The starting design was a nanobody of 113 residues, modelled against the protein archease from an unclassified deltaproteobacterium. It sat across the end of a target helix and the loops and strand beside it.

Target sequence: MGYELVEHTADIGIRVWADDAKGLFEEAARGFFDIITDIKNVTAQIERTVTVRGSGWEEVMVAWLTELLYLYEVKGLLFCDFSVAEADRGKVKGIARGERFNEKRHSIKTVVKAVTYHQLEIREQDGRWHTQIIFDI

Starting nanobody: QVQLQESGGGLVQAGGSLRLSCAASGNTSRIYALGWYRQAPGKEREFVAAIRYDGITYYADSVKGRFTISRDNAKNTVYLQMNSLKPEDTAVYYCASGGLQYWGQGTQVTVSS

A model of the two together, with the target as the first chain:
Amino acid sequence: MGYELVEHTADIGIRVWADDAKGLFEEAARGFFDIITDIKNVTAQIERTVTVRGSGWEEVMVAWLTELLYLYEVKGLLFCDFSVAEADRGKVKGIARGERFNEKRHSIKTVVKAVTYHQLEIREQDGRWHTQIIFDI
Amino acid sequence: QVQLQESGGGLVQAGGSLRLSCAASGNTSRIYALGWYRQAPGKEREFVAAIRYDGITYYADSVKGRFTISRDNAKNTVYLQMNSLKPEDTAVYYCASGGLQYWGQGTQVTVSS
């Protein structure tokens, strides 16, 4: 008896955990940008306030990461530091800190097409928050 | 490397229209978003419009309702239809890829009153 797992080559994801919802959104954003670029090469020189809304935790998470993706794609901002001030089932408000893309200092590791709902579930278990987020690449 | 080439700029009277094109070539498999940015003399470059591979669009408030961005993925080309042009739209218009990694050389748009 046996089986073998086959790796998916079309997607990449992160597994994220934190001690509260605010931390979960902060760490998800940190992991997201570490997929896009080498986050240690990004310095926190520019701030952007991000407020997003949705119906439930999963929609708010997708909205959060999708707005950050927009700021990267359209404004050329790479982020390395995140402070979430408000997080609930309908809203997240936080500050993202980073700098403009600079070809002499930054390289892009992965081009993310979309943040997906695929297998997305945010859960709290024994005082720990967990999620897995899959990106379309 | 990716190359972006703008075309369609020129001189037009206020109230008129122009259509800009941005053709992408080279390693285009890594281009998921393309956008238009403009720079007037003595000003910083500013965002105008962008479109993602999946067709989602973004517009600066100053151009909403007047400009329409579209794309032809088969040709790796993005279009900016500019209607109801105003003198304040006068600028060099640049095409750029997502994350602002690659830029075109720019095309001049001049709107006379």

Residues are numbered sequentially along each chain, not by an antibody scheme. All structures and outcomes here are model predictions, and none was tested by experiment.

The nanobody's framework met target Val74, with Phe47 packing against it and Tyr37 hydrogen-bonding to its backbone. In CDR1, Tyr32 lay against target Val111 and Lys113. In CDR2, Arg52 formed a salt bridge with target Glu73 and a hydrogen bond to the backbone of Lys113, while Tyr58 rested on target Tyr70 and Val74. In CDR3, Gly99 made a backbone-to-backbone hydrogen bond with target Glu73, Leu100 covered target Lys75 and Gly76, and Gln101 lay on target Phe101 and Ile108. Every mutation below was in the nanobody, and each mutant was built from and compared with the best design so far.

The first mutant was Tyr32→Glu + Asp54→Gly. Tyr32 had touched target Val111 and Lys113, whereas Asp54, in CDR2, had no steady contact. The calculation favored the pair, and both mutations were carried forward. Glu32 kept only the Lys113 contact, and Gly54 stayed clear of the target. An acidic side chain may suit the neighboring lysine, but the gain could not be assigned to either mutation alone.

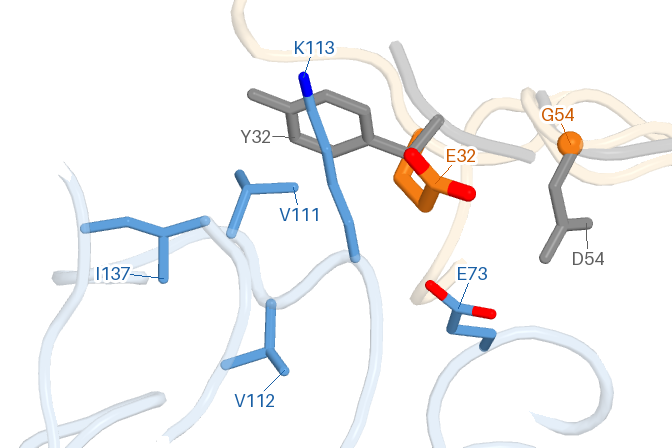
Tyr32→Glu + Asp54→Gly near target Glu73, Val111 and Lys113, with old side chains in gray, new ones in orange and target residues in blue. Dashes in these pictures mark polar contacts in a single prediction; the text goes by what most predictions agree on, which may be fewer bonds.

Gly98→Lys added a long, positive side chain in CDR3, where glycine had only grazed target Tyr72 and Glu73. By the model, this mutant was far less likely to bind. It had no reliable pose, so a nearby glutamate was apparently not enough to make room for a lysine.

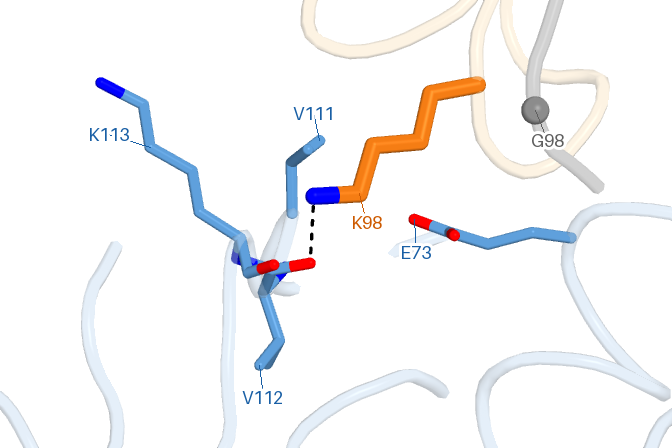
Gly98→Lys with target Glu73, Val111, Val112 and Lys113.

Gln101→Phe put an aromatic ring on the CDR3 residue that lay against target Phe101 and Ile108. The calculation strongly disfavored it and could not place the nanobody with confidence. Although those target residues are hydrophobic, a rigid ring may fit against them less well than a flexible chain with a polar tip.

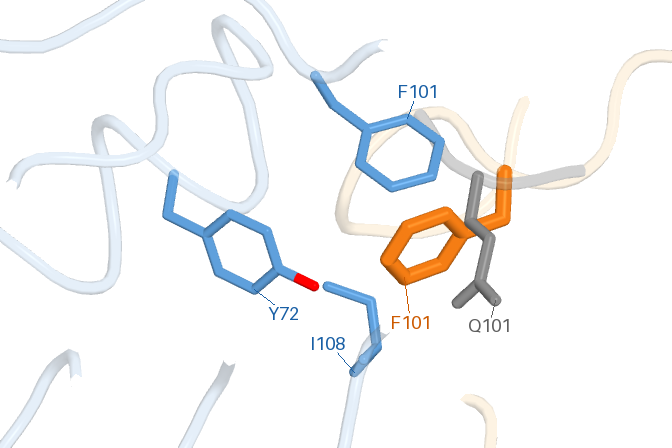
Gln101→Phe beside target Tyr72, Phe101 and Ile108.

Arg52→Leu replaced the CDR2 arginine that paired with target Glu73 and bonded to the Lys113 backbone. The predicted likelihood of binding was about unchanged, and Arg52 was retained. Leu52 packed against Glu73, and the nanobody's Tyr53 gained contact with target Lys113 while Tyr58 lost Val74. The new packing may have offset the lost polar bonds, so the salt bridge did not appear essential.

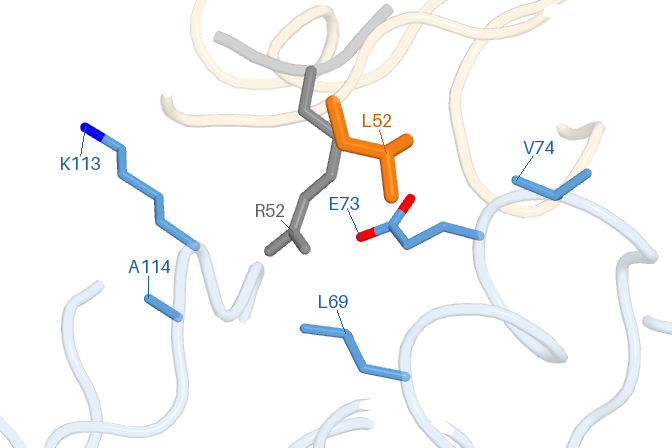
Arg52→Leu among target Leu69, Glu73, Val74 and Lys113.

Ser97→Arg enlarged a residue at the start of CDR3 that had made only faint contact with target Glu73. The mutant was heavily disfavored by the calculation. No dependable pose emerged, perhaps because the base of the loop needs a small residue to hold its shape.

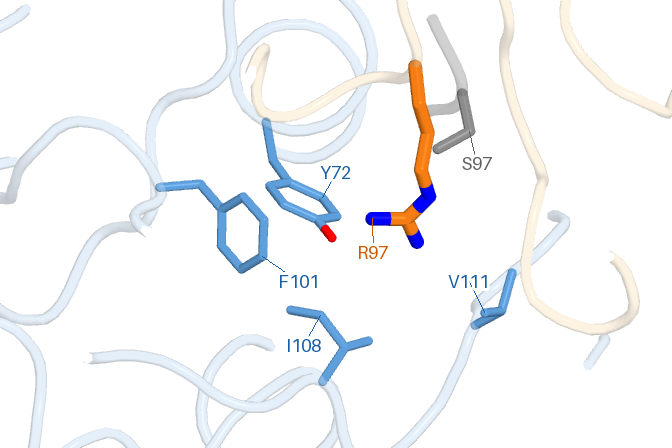
Ser97→Arg with target Tyr72, Phe101, Ile108 and Val111.

Leu100→Arg introduced a charge where leucine had covered target Lys75 and Gly76. The model judged binding much less likely and found no convincing arrangement of the two proteins. The mutation probably gave up useful nonpolar packing while bringing a positive charge close to the lysine.

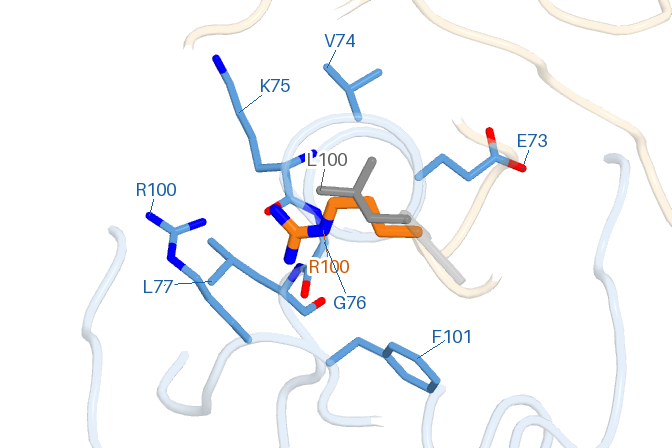
Leu100→Arg, overlaid on the earlier design's pose, near target Val74, Lys75, Gly76 and Arg100.

Gly99→Trp placed the largest side chain on the residue whose backbone bonded to that of target Glu73. This was strongly disfavored by the calculation, and the pose became uncertain. A backbone hydrogen bond requires a close approach, which the bulky indole may have hindered.

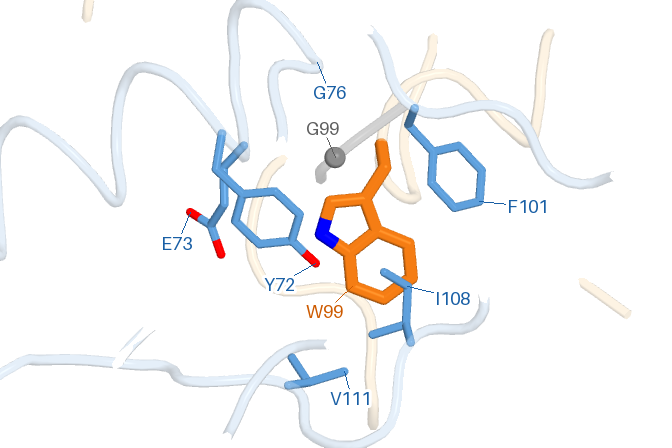
Gly99→Trp amid target Tyr72, Glu73, Gly76, Phe101 and Ile108.

Ser97→Tyr tried an aromatic residue in place of the serine that brushed target Glu73. Binding was far less likely, by the model, which again gave no trustworthy pose. With both a charged and a neutral large residue faring badly, size looked like a plausible cause.

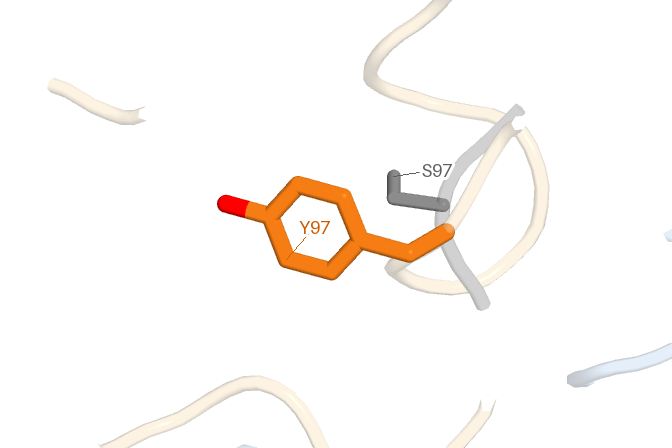
Ser97→Tyr, with no target residue near enough to be drawn.

Gly98→Tyr set a ring on the glycine that skimmed target Tyr72 and Glu73. The calculation disfavored it by a wide margin and did not settle on a pose. Lysine and tyrosine have little in common chemically, which suggested that this position needs the small size or backbone freedom of glycine.

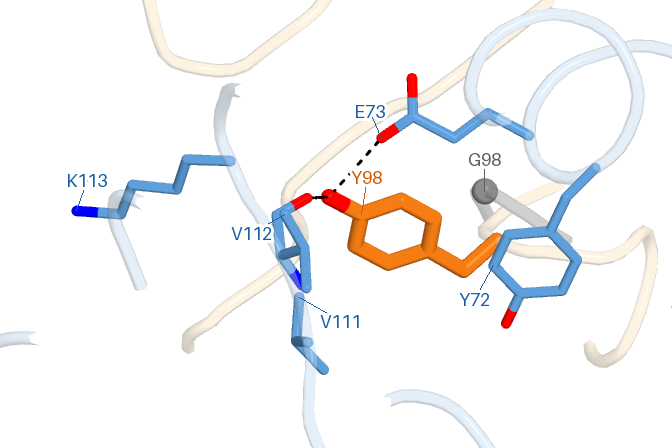
Gly98→Tyr next to target Tyr72, Glu73, Val111 and Lys113.

Tyr58→His + Gly99→Trp changed both the CDR2 ring resting on target Tyr70 and Val74 and the glycine bonded to the Glu73 backbone. By the model, the double mutant was much less likely to bind, and its placement was unreliable. Trp99 had already done this alone, so little could be learned about His58 except that it offered no rescue.

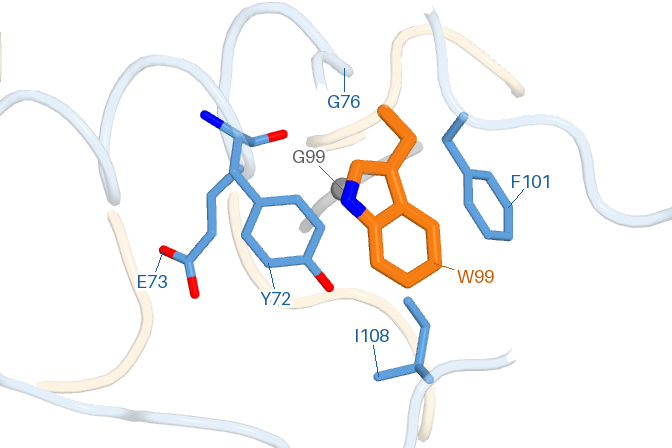
The Gly99→Trp mutation of this pair, with target Tyr72, Glu73, Phe101 and Ile108.

Gln101→Arg lengthened the side chain lying on target Phe101 and Ile108 and gave it a positive charge. It was favored by the calculation, and this mutant became the best design so far. Arg101 kept both contacts. Elsewhere, the nanobody's Tyr53 came to pack on target Lys113 and hydrogen-bond to Asp136, while Tyr58 lost Val74. Arginine can lay its aliphatic stem on a hydrophobic surface and its flat, charged end against a ring, which may explain the gain, although the shifts in CDR2 could also have contributed.

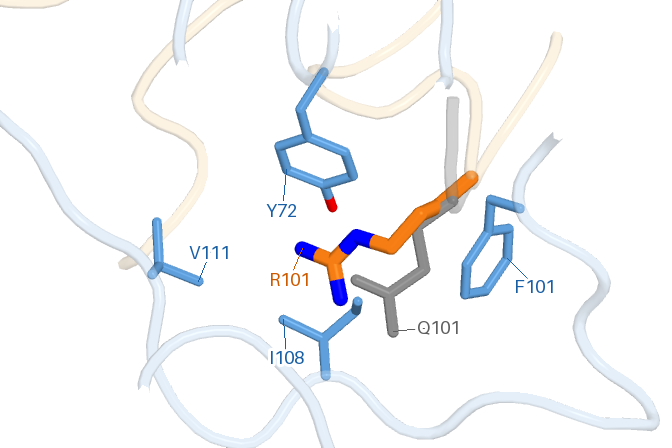
Gln101→Arg against target Tyr72, Phe101, Ile108 and Val111.

Ser97→Asp put a short acidic residue at the position that lightly touched target Glu73. The calculation strongly disfavored it, leaving no credible pose. Repulsion from Glu73 was possible, but positive, aromatic and negative replacements had now all fared badly. The simpler inference was that this spot tolerates little beyond a small, neutral residue.

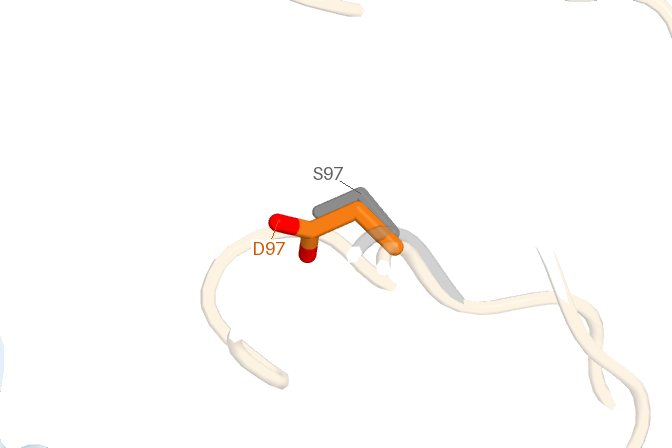
Ser97→Asp overlaid on the earlier design's pose, with no target residue close enough to show.

Ala33→Val added two methyl groups to a CDR1 residue that packed against target Glu73. The model found this mutant more likely to bind, and it took over as the best design so far. Val33 still packed on Glu73, the nanobody's Arg52 gained a hydrogen bond to the backbone of target Val112, and Tyr58 regained Val74. Tyr53 gave up its contacts with target Lys113 and Asp136. Valine probably filled the space beside the glutamate more snugly and helped seat the neighboring side chains.

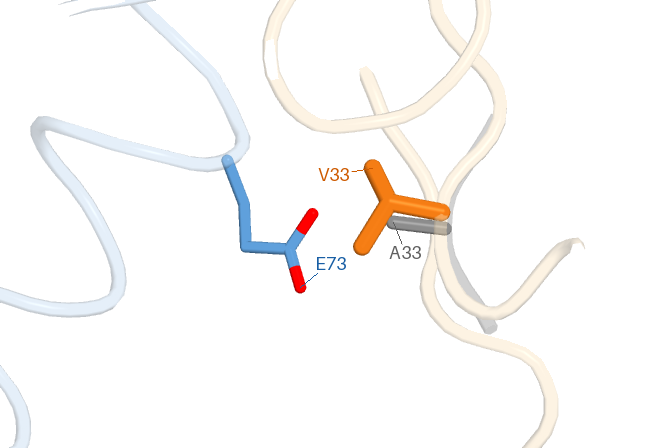
Ala33→Val beside target Glu73.

Gly99→Tyr tried another aromatic residue at the site of the backbone bond to target Glu73. It was disfavored by the calculation, though less severely than tryptophan had been in an earlier background. Tyr99 kept the bond and packed on target Tyr72, Phe101 and Ile108, and the nanobody's Arg30 reached target Val111. However, Arg101 lost Ile108. The ring seemed to compete with Arg101 for the same surface, and its added contacts brought no net benefit.

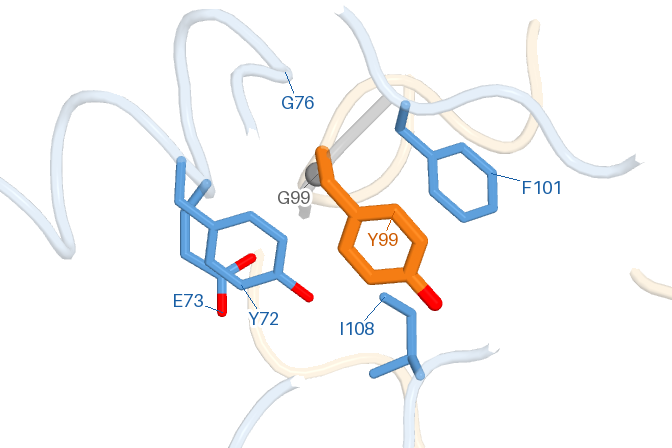
Gly99→Tyr among target Tyr72, Glu73, Phe101 and Ile108.

In Arg52→Met + Ser97→Arg, the first mutation replaced the salt bridge to target Glu73 and the bonds to the Val112 and Lys113 backbone, and the second replaced the serine grazing Glu73. By the model, the pair was far less likely to bind. Met52 packed on target Leu69 and Tyr70, while Arg97 found no steady partner. The nanobody's Arg30 met target Lys113, Ala50 met Val74 and Gly99 gained a backbone hydrogen bond to Glu73, but Tyr58 lost Val74. Arg97 was the likelier cause, since it had been damaging alone and leucine had been tolerated at 52, though Met52 was never tested separately.

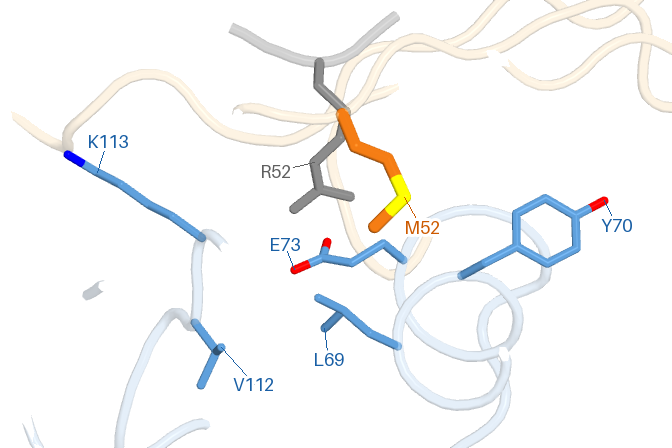
The Arg52→Met mutation of this pair, with target Leu69, Tyr70, Glu73 and Lys113.

Tyr58→Asp + Arg101→Tyr altered two sides of the interface, where Tyr58 lay on target Tyr70 and Val74 and Arg101 on target Phe101 and Ile108. The calculation heavily disfavored the combination and produced no reliable complex. Either mutation could have been responsible: aspartate put a charge on a largely nonpolar patch, and tyrosine resembled the phenylalanine already disfavored at nanobody position 101.

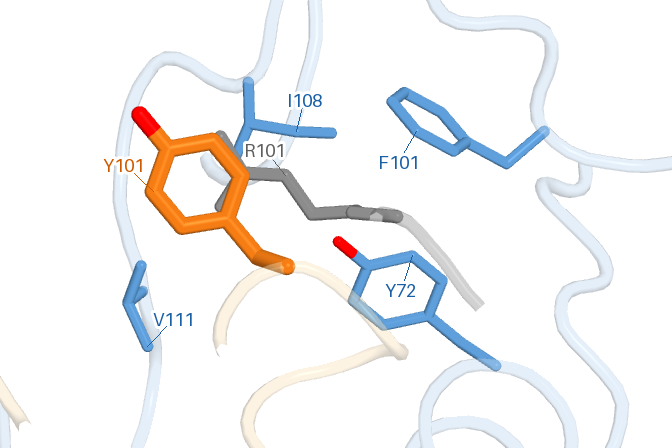
The Arg101→Tyr mutation of this pair, near target Tyr72, Phe101 and Ile108.

Glu32→Asp shortened the CDR1 side chain touching target Lys113 by one methylene group. This mutant was less likely to bind, by the model. Asp32 still touched Lys113, but its charge now sat close to the like charge of target Glu73, and the nanobody's Arg52 lost its bonds to the Val112 and Lys113 backbone. Glutamate's extra length probably let it reach the lysine while keeping its charge away from Glu73.

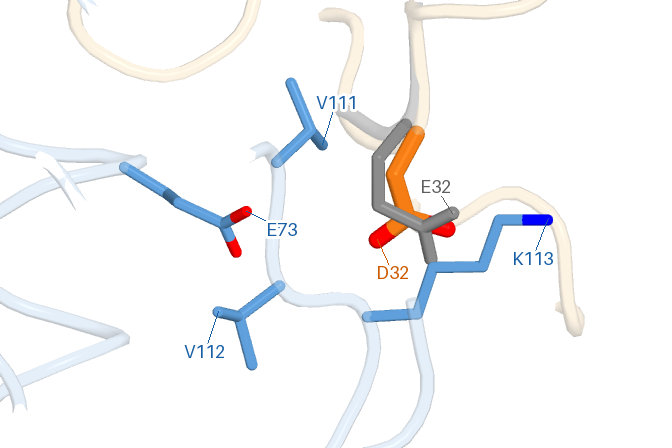
Glu32→Asp with target Glu73, Val111, Val112 and Lys113.

The best design overall carried Tyr32→Glu + Ala33→Val + Asp54→Gly + Gln101→Arg. The calculation favored it strongly over the starting nanobody and predicted its interface with confidence.

Final nanobody: QVQLQESGGGLVQAGGSLRLSCAASGNTSRIEVLGWYRQAPGKEREFVAAIRYGGITYYADSVKGRFTISRDNAKNTVYLQMNSLKPEDTAVYYCASGGLRYWGQGTQVTVSS

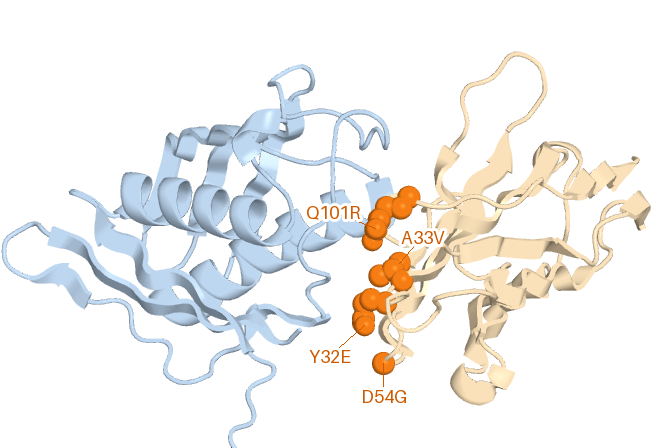
The final complex, with the target in pale blue, the nanobody in pale orange and the side chains that differ from the start as orange spheres.

The predictions favored a binder centered on target Glu73 and Val74. Around Glu73, that meant a compact hydrophobic valine at nanobody position 33, a glycine at 99 making the backbone bond, and an arginine at 52 that also reached the target backbone at Val112 and Lys113, although leucine did about as well there when tried. Val74 was held by the nanobody's Tyr37, Phe47 and Tyr58, none of which was changed on its own. At the edges, the model preferred glutamate to aspartate at 32 beside target Lys113, leucine to arginine at 100 over target Lys75 and Gly76, and a long, flexible arginine at 101 on target Phe101 and Ile108.

The predictions weighed most consistently against adding bulk or charge to the nanobody's Ser97, Gly98 and Gly99, even where these residues hardly touched the target. They also disfavored an aromatic ring at nanobody position 101, a positive charge over target Lys75, and an acidic group held close to target Glu73.